# Fitting a nanobody to a conjugative transposon protein

How does a binder cover a greasy patch without stranding the charges beside it? This site on a putative conjugative transposon protein from the Terrabacteria group poses that problem: its helices display leucine, phenylalanine and tyrosine among glutamates, which are costly to take out of water.

The target, possibly one domain of the protein: MRRYLFDEHTIIANKTLAKEIGLNEALILQQINYWIEINKKTGKNFYEGRYWAYNSIRSWRENDFDYMSLDTVKRTFVKLEKQGYLISGNFNKDPRDKTKWYTIDEEKLFELYEKI

The starting nanobody: EVQLVESGGGLVQPGGSLRLSCVGSGRIESYNVRGWYRQAPGQEPEFLARIFTTGSTKYADSVKGRFTISRDLAKSTVYLQMDYLKPEDTAVYYCNAVNIFLFEKAWGQGTQVTVSS

Predicted complex (target, then binder):
Amino acid sequence: MRRYLFDEHTIIANKTLAKEIGLNEALILQQINYWIEINKKTGKNFYEGRYWAYNSIRSWRENDFDYMSLDTVKRTFVKLEKQGYLISGNFNKDPRDKTKWYTIDEEKLFELYEKI
Amino acid sequence: EVQLVESGGGLVQPGGSLRLSCVGSGRIESYNVRGWYRQAPGQEPEFLARIFTTGSTKYADSVKGRFTISRDLAKSTVYLQMDYLKPEDTAVYYCNAVNIFLFEKAWGQGTQVTVSS
Repeated sequence: MRRYLFDEHTIIANKTLAKEIGLNEALILQQINYWIEINKKTGKNFYEGRYWAYNSIRSWRENDFDYMSLDTVKRTFVKLEKQGYLISGNFNKDPRDKTKWYTIDEEKLFELYEKI
Repeated sequence: EVQLVESGGGLVQPGGSLRLSCVGSGRIESYNVRGWYRQAPGQEPEFLARIFTTGSTKYADSVKGRFTISRDLAKSTVYLQMDYLKPEDTAVYYCNAVNIFLFEKAWGQGTQVTVSS
């Protein structure tokens, strides 16, 4: 019946993904997918044939990853972009707003899936 | 739970065409990748085509230009149009669906395609 030590504030990561790309990377990627799925169901943040999640790195840290330091969150986003699992964009109305929009490269992630 | 059902297989003469259908039901919306594979007796399964949620497609070199994957999102259905069929295309054809975030896949039961005179 009870699966967890506590019922609230549980974080979940896919162990196979964590082994392949790192635990922090897996946690961040899975949480971004969570928000993308919500936006897909609500029809929000659709650009260039994809659904996106929008937040500053500080907001990502404070709202979704407060168990990591800000620097750890920032480095993890950069690493995921360099590895090709995250795609960043800018669909902000104000061109001075540099806050990034993120989505997942399904084809790149599928390449990982095929190796396993 | 997800279920996949293929249809459209059969006997066809060389040079002919067939269109396979793969209807998905259940939690099919959580599956990001839909694809087609085939297997002849005594052979390893062969990838043919896949389609992603963006609509992007990929094809095996052996069928590029002859086979076309497409989809009908409203019916949760994926198709494989097979043109200029050859005897070596004879196999059981399977569709699959992959949830790349959960490392989960589902397969259909398969449909026989036989190309012979």

All structures and outcomes here come from computational prediction, not measurement. Numbering is sequential along each chain, with no antibody scheme.

At the start, the binder's CDR2 loop meets target E106 and E107, while CDR3 lies across target L109, Y113 and their neighbours. All three binding loops touch target F110. Each step changes the binder's best design so far, called the reference.

1. What does F52H do in CDR2? It ranks far worse. Binder F52 rests against target E106, E107 and F110, and with histidine the complex cannot be placed reliably. The smaller, more polar ring is probably a poor partner for target F110.

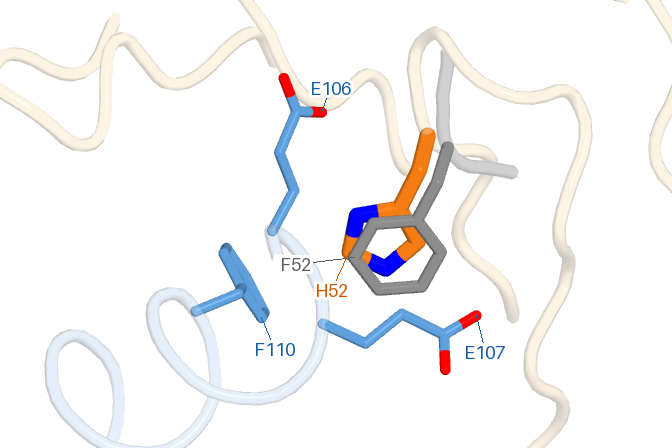
F52H beside target E106, E107 and F110, with the old side chain gray, the new one orange and target residues blue. Dashes in these pictures mark polar contacts in a single prediction; a bond that most other predictions lack is treated as absent in the text.

2. How does E29D+I100P+L102V fare across CDR1 and CDR3? The design ranks worse. Binder I100 touches target E106, L109 and F110, whereas proline keeps only L109. The other two positions hardly engage the target, so proline is the likeliest cause, though it is not tested alone.

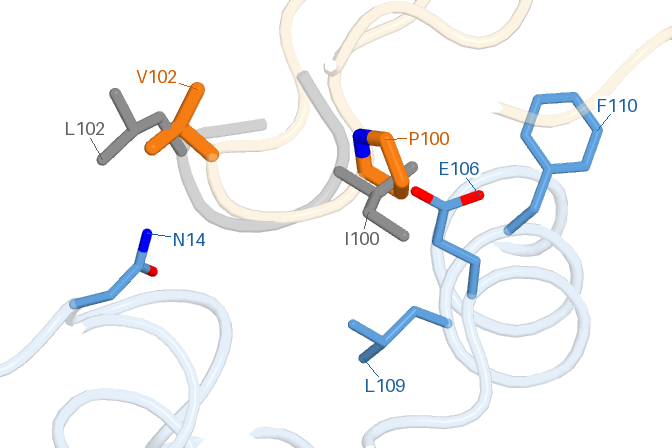
I100P and L102V with target N14, E106, L109 and F110.

3. What about K58H+F101L, in CDR2 and CDR3? This pair ranks better and becomes the reference. Binder K58 has no stable partner, but histidine hydrogen-bonds to target E107. Leucine at 101 stays against target N33 and L109 while trading I104 for L29. The new bond, the altered fit or both could be responsible.

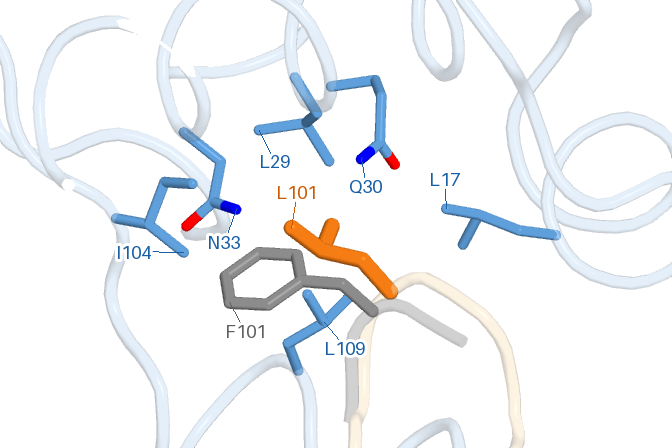
F101L among target L29, N33, I104 and L109.

4. What happens with F52E+T54Y in CDR2? It ranks far worse, leaving no dependable model of the complex. Glutamate would put a negative charge near target E106 and E107, and tyrosine adds bulk where binder T54 meets the target's R50. Either could hurt.

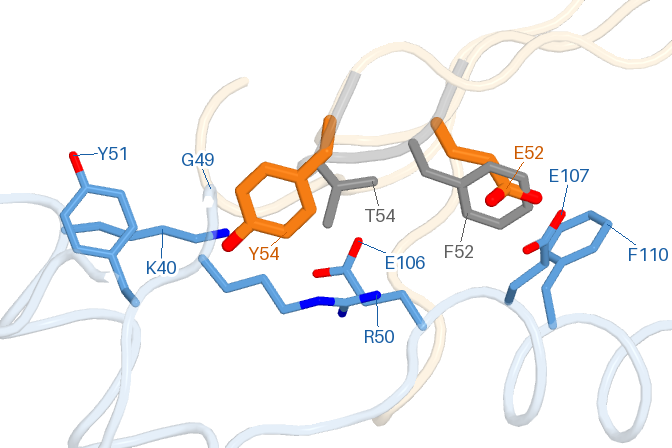
F52E and T54Y near target R50, E106, E107 and F110.

5. Where does T53S+I100L+F103M land? It ranks better, and all three changes carry forward. In CDR2, serine preserves the hydrogen bonds to target E106. In CDR3, methionine keeps phenylalanine's partners, and L100 extends its reach to target Y113. Binder N32 also gains a hydrogen bond to target E106, while binder V98 leaves target F110. The loops may settle more comfortably, but no single change can claim the credit.

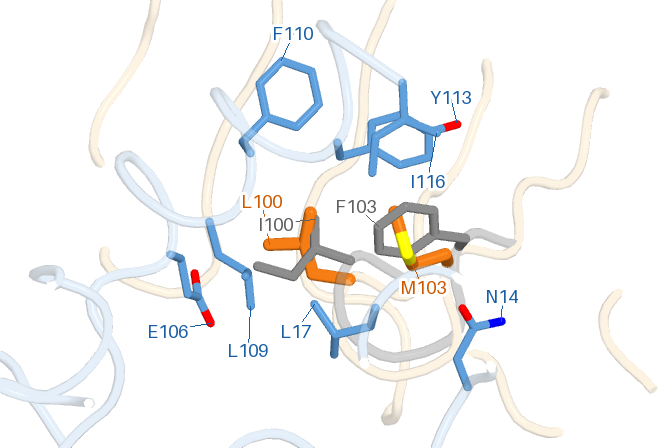
I100L and F103M against target N14, L109, F110, Y113 and I116.

6. How about V33I+R50K+T54G, in CDR1 and CDR2? The result ranks far worse. Binder positions 33 and 50 still touch target F110, but lysine fails to keep arginine's salt bridge to target E114, despite carrying the same charge. Glycine also gives up the contact with the target's R50. Both losses plausibly contribute.

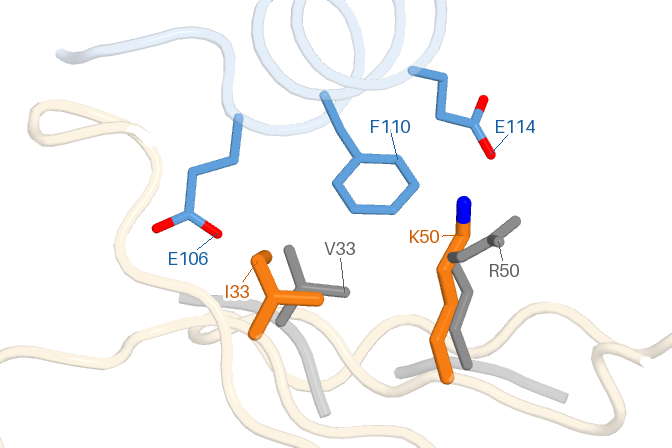
V33I and R50K with target E106, F110 and E114.

7. What does L100F do in CDR3? It ranks far worse. The ring touches the same target residues as leucine, but binder N32 loses its hydrogen bond to target E106, and binder L101 loses contact with target Q30. The extra bulk may displace its neighbours.

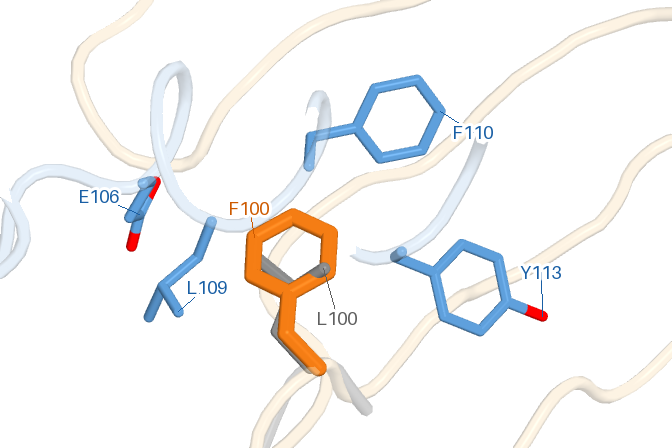
L100F against target E106, L109, F110 and Y113.

8. And L101H, one position along? This ranks far worse than the reference. Leucine there lies against target L29, Q30 and N33, while histidine keeps only N33, adding a hydrogen bond to it. That bond apparently cannot repay the lost nonpolar packing.

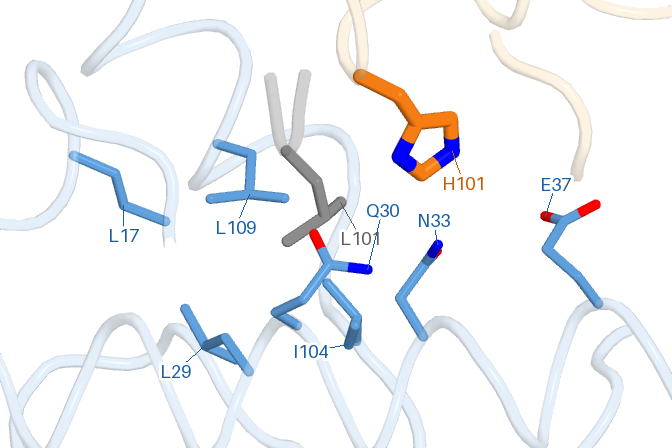
L101H among target L29, Q30 and N33.

9. What comes of E29D+N32Q+L101H? The combination ranks far worse. Histidine again retreats to target N33, glutamine loses the hydrogen bond to target E106, and position 29 stays peripheral. Target E114 also switches its salt bridge from binder R50 to binder K105. Given step 8, L101H could be enough to explain the drop.

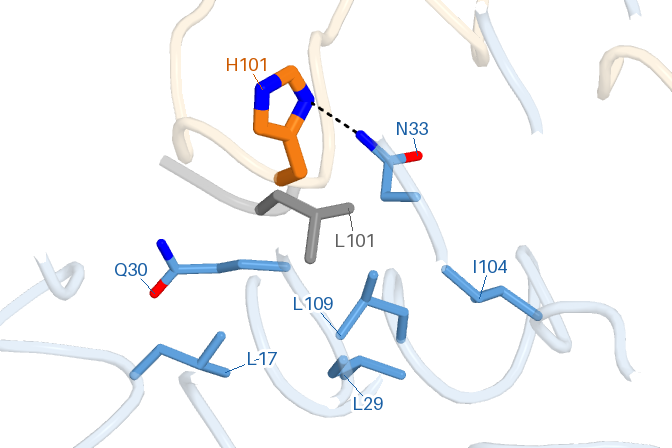
L101H with target L29, Q30, N33 and L109.

10. How does L100Y+L101T compare? It ranks far worse. Tyrosine hydrogen-bonds to target E106 but leaves F110, and binder N32 loses its hold on that glutamate. The shorter threonine no longer reaches target L29. Polar groups seem a poor exchange for hydrophobic contact here, although the two effects cannot be separated.

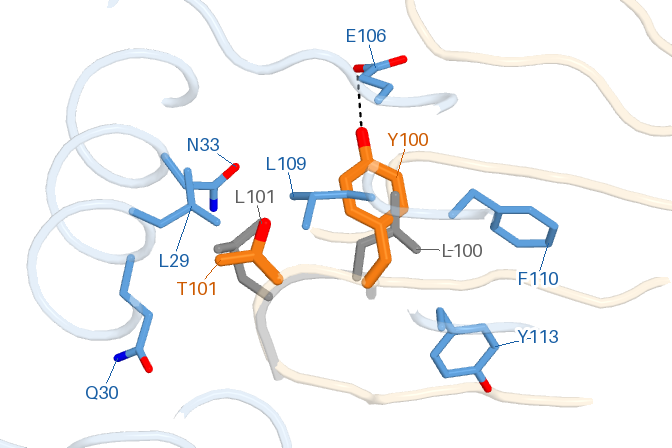
L100Y and L101T beside target L29, N33, E106 and F110.

11. What follows from S56I+L101R+K105N, spanning CDR2 and CDR3? This design ranks far worse. Isoleucine cannot make serine's hydrogen bond to target E107, and arginine loses target L29 and Q30. Binder N105 gains a hydrogen bond to target Y113, which appears too little to compensate.

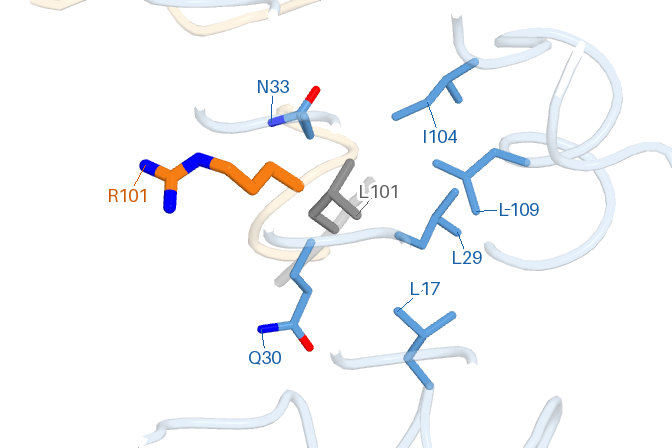
L101R near target L29, Q30 and N33.

12. What does the binder's R50I do alone? It ranks worse. Isoleucine still touches target F110 but has no charge to pair with target E114, and binder L100 slips off target Y113. As in step 6, arginine seems useful because it supplies packing and a salt bridge together.

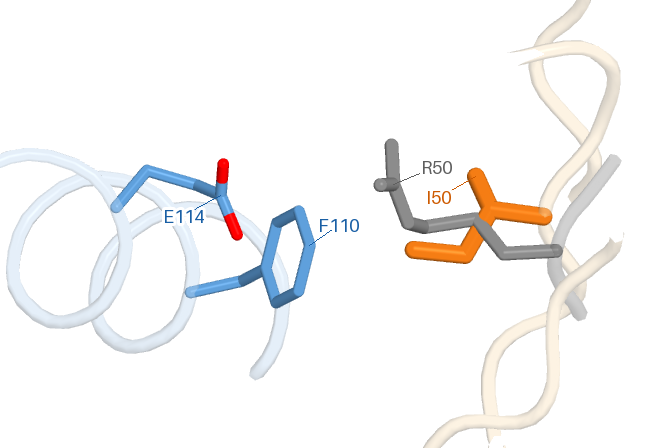
Binder R50I with target F110 and E114.

13. How does CDR3 take L100P+M103R? The pair ranks worse. Proline gives up target E106. Arginine hydrogen-bonds to the backbone of target I116 but loses N14 and L17. Reduced packing or proline's constrained backbone may outweigh the gains, which include a hydrogen bond from binder N32 to target K40.

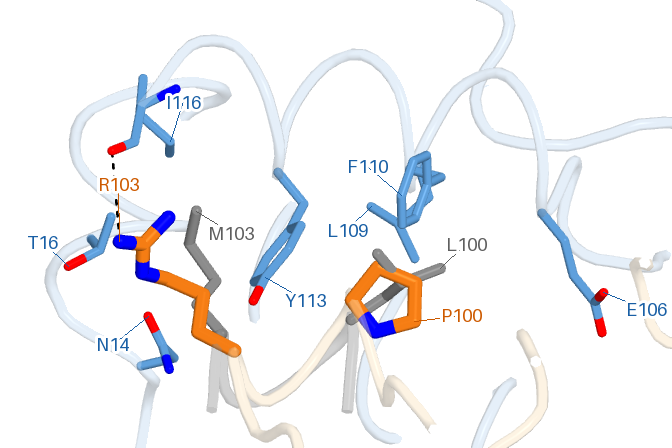
L100P and M103R with target N14, E106, Y113 and I116.

14. What about N32L+S56W+V98S, one change in each loop? It ranks far worse, and the binder's position becomes uncertain. The changes remove side chains that hydrogen-bond to target E106 and E107, along with the valine against target Y113. Without a reliable structure, the blame cannot be divided.

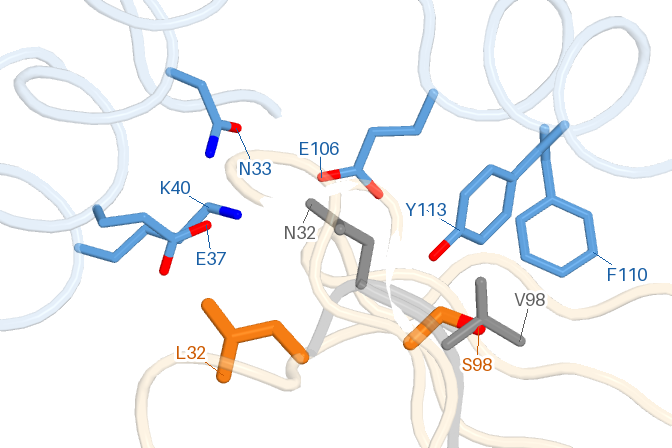
N32L and V98S near target E106, F110 and Y113.

15. Where does L100Y+L101R+L102V fall? It ranks far worse, with no trustworthy arrangement of the two proteins. In the reference, binder L100 and L101 provide hydrophobic packing, and binder L102 makes a backbone hydrogen bond to target N14. The tyrosine and arginine echo steps 10 and 11, though neither is ever tested alone.

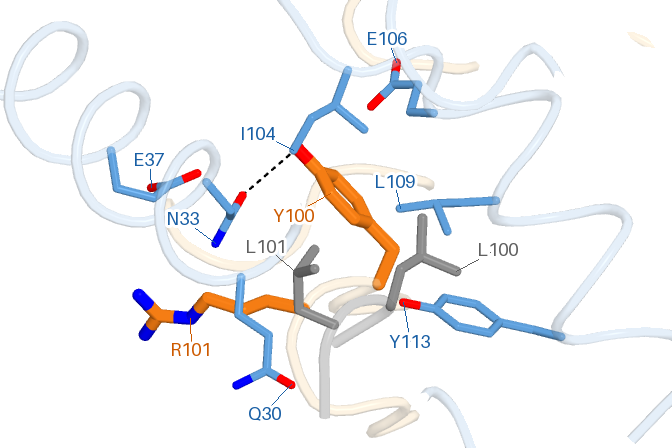
L100Y and L101R among target Q30, N33, E106, L109 and Y113.

16. What does N32Q do by itself in CDR1? It ranks better and becomes the reference. Glutamine stays against target E106 but lacks asparagine's hydrogen bond, so the contacts do not explain the gain. The same change appears in step 9, showing how a poor combination can hide a useful member.

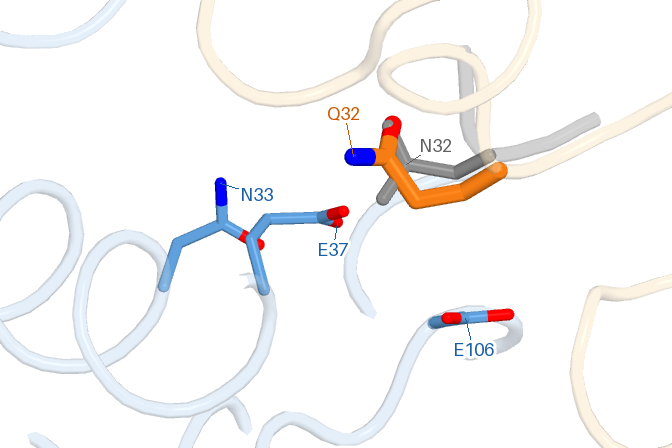
N32Q beside target N33, E37 and E106.

The best design carries N32Q+T53S+K58H+I100L+F101L+F103M. It ranks far better than the start, and its interface is predicted with confidence.

Its sequence: EVQLVESGGGLVQPGGSLRLSCVGSGRIESYQVRGWYRQAPGQEPEFLARIFSTGSTHYADSVKGRFTISRDLAKSTVYLQMDYLKPEDTAVYYCNAVNLLLMEKAWGQGTQVTVSS

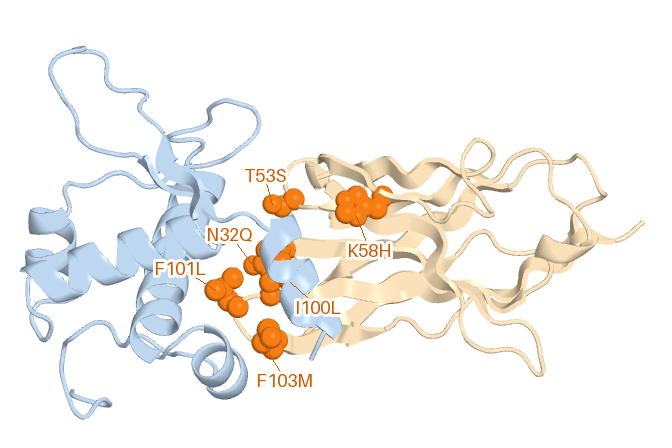
The final complex, with the target pale blue, the binder pale orange and side chains that differ from the start as orange spheres.

For this target, the predictions favor a hydrophobic centre with polar partners for the surrounding glutamates. Binder V33 and an aromatic F52 cover target F110, as does binder R50, which also pairs with target E114. A small hydroxyl side chain at binder position 53 bonds to target E106, with binder Q32 alongside, while binder S56 and H58 bond to target E107.

In CDR3, they favor medium-sized nonpolar side chains: leucine at 100 against target L109, F110 and Y113, leucine at 101 against target L29, Q30 and N33, and methionine at 103 against target L17, Y113 and I116. Those choices all arrive in combinations, so their individual benefits are less certain. The clearest things to avoid in the binder are histidine at 52 or 101, phenylalanine at 100 and losing the arginine at 50. The combined changes also argue against proline or tyrosine at 100, and against giving up packing at 101 for a polar or charged group.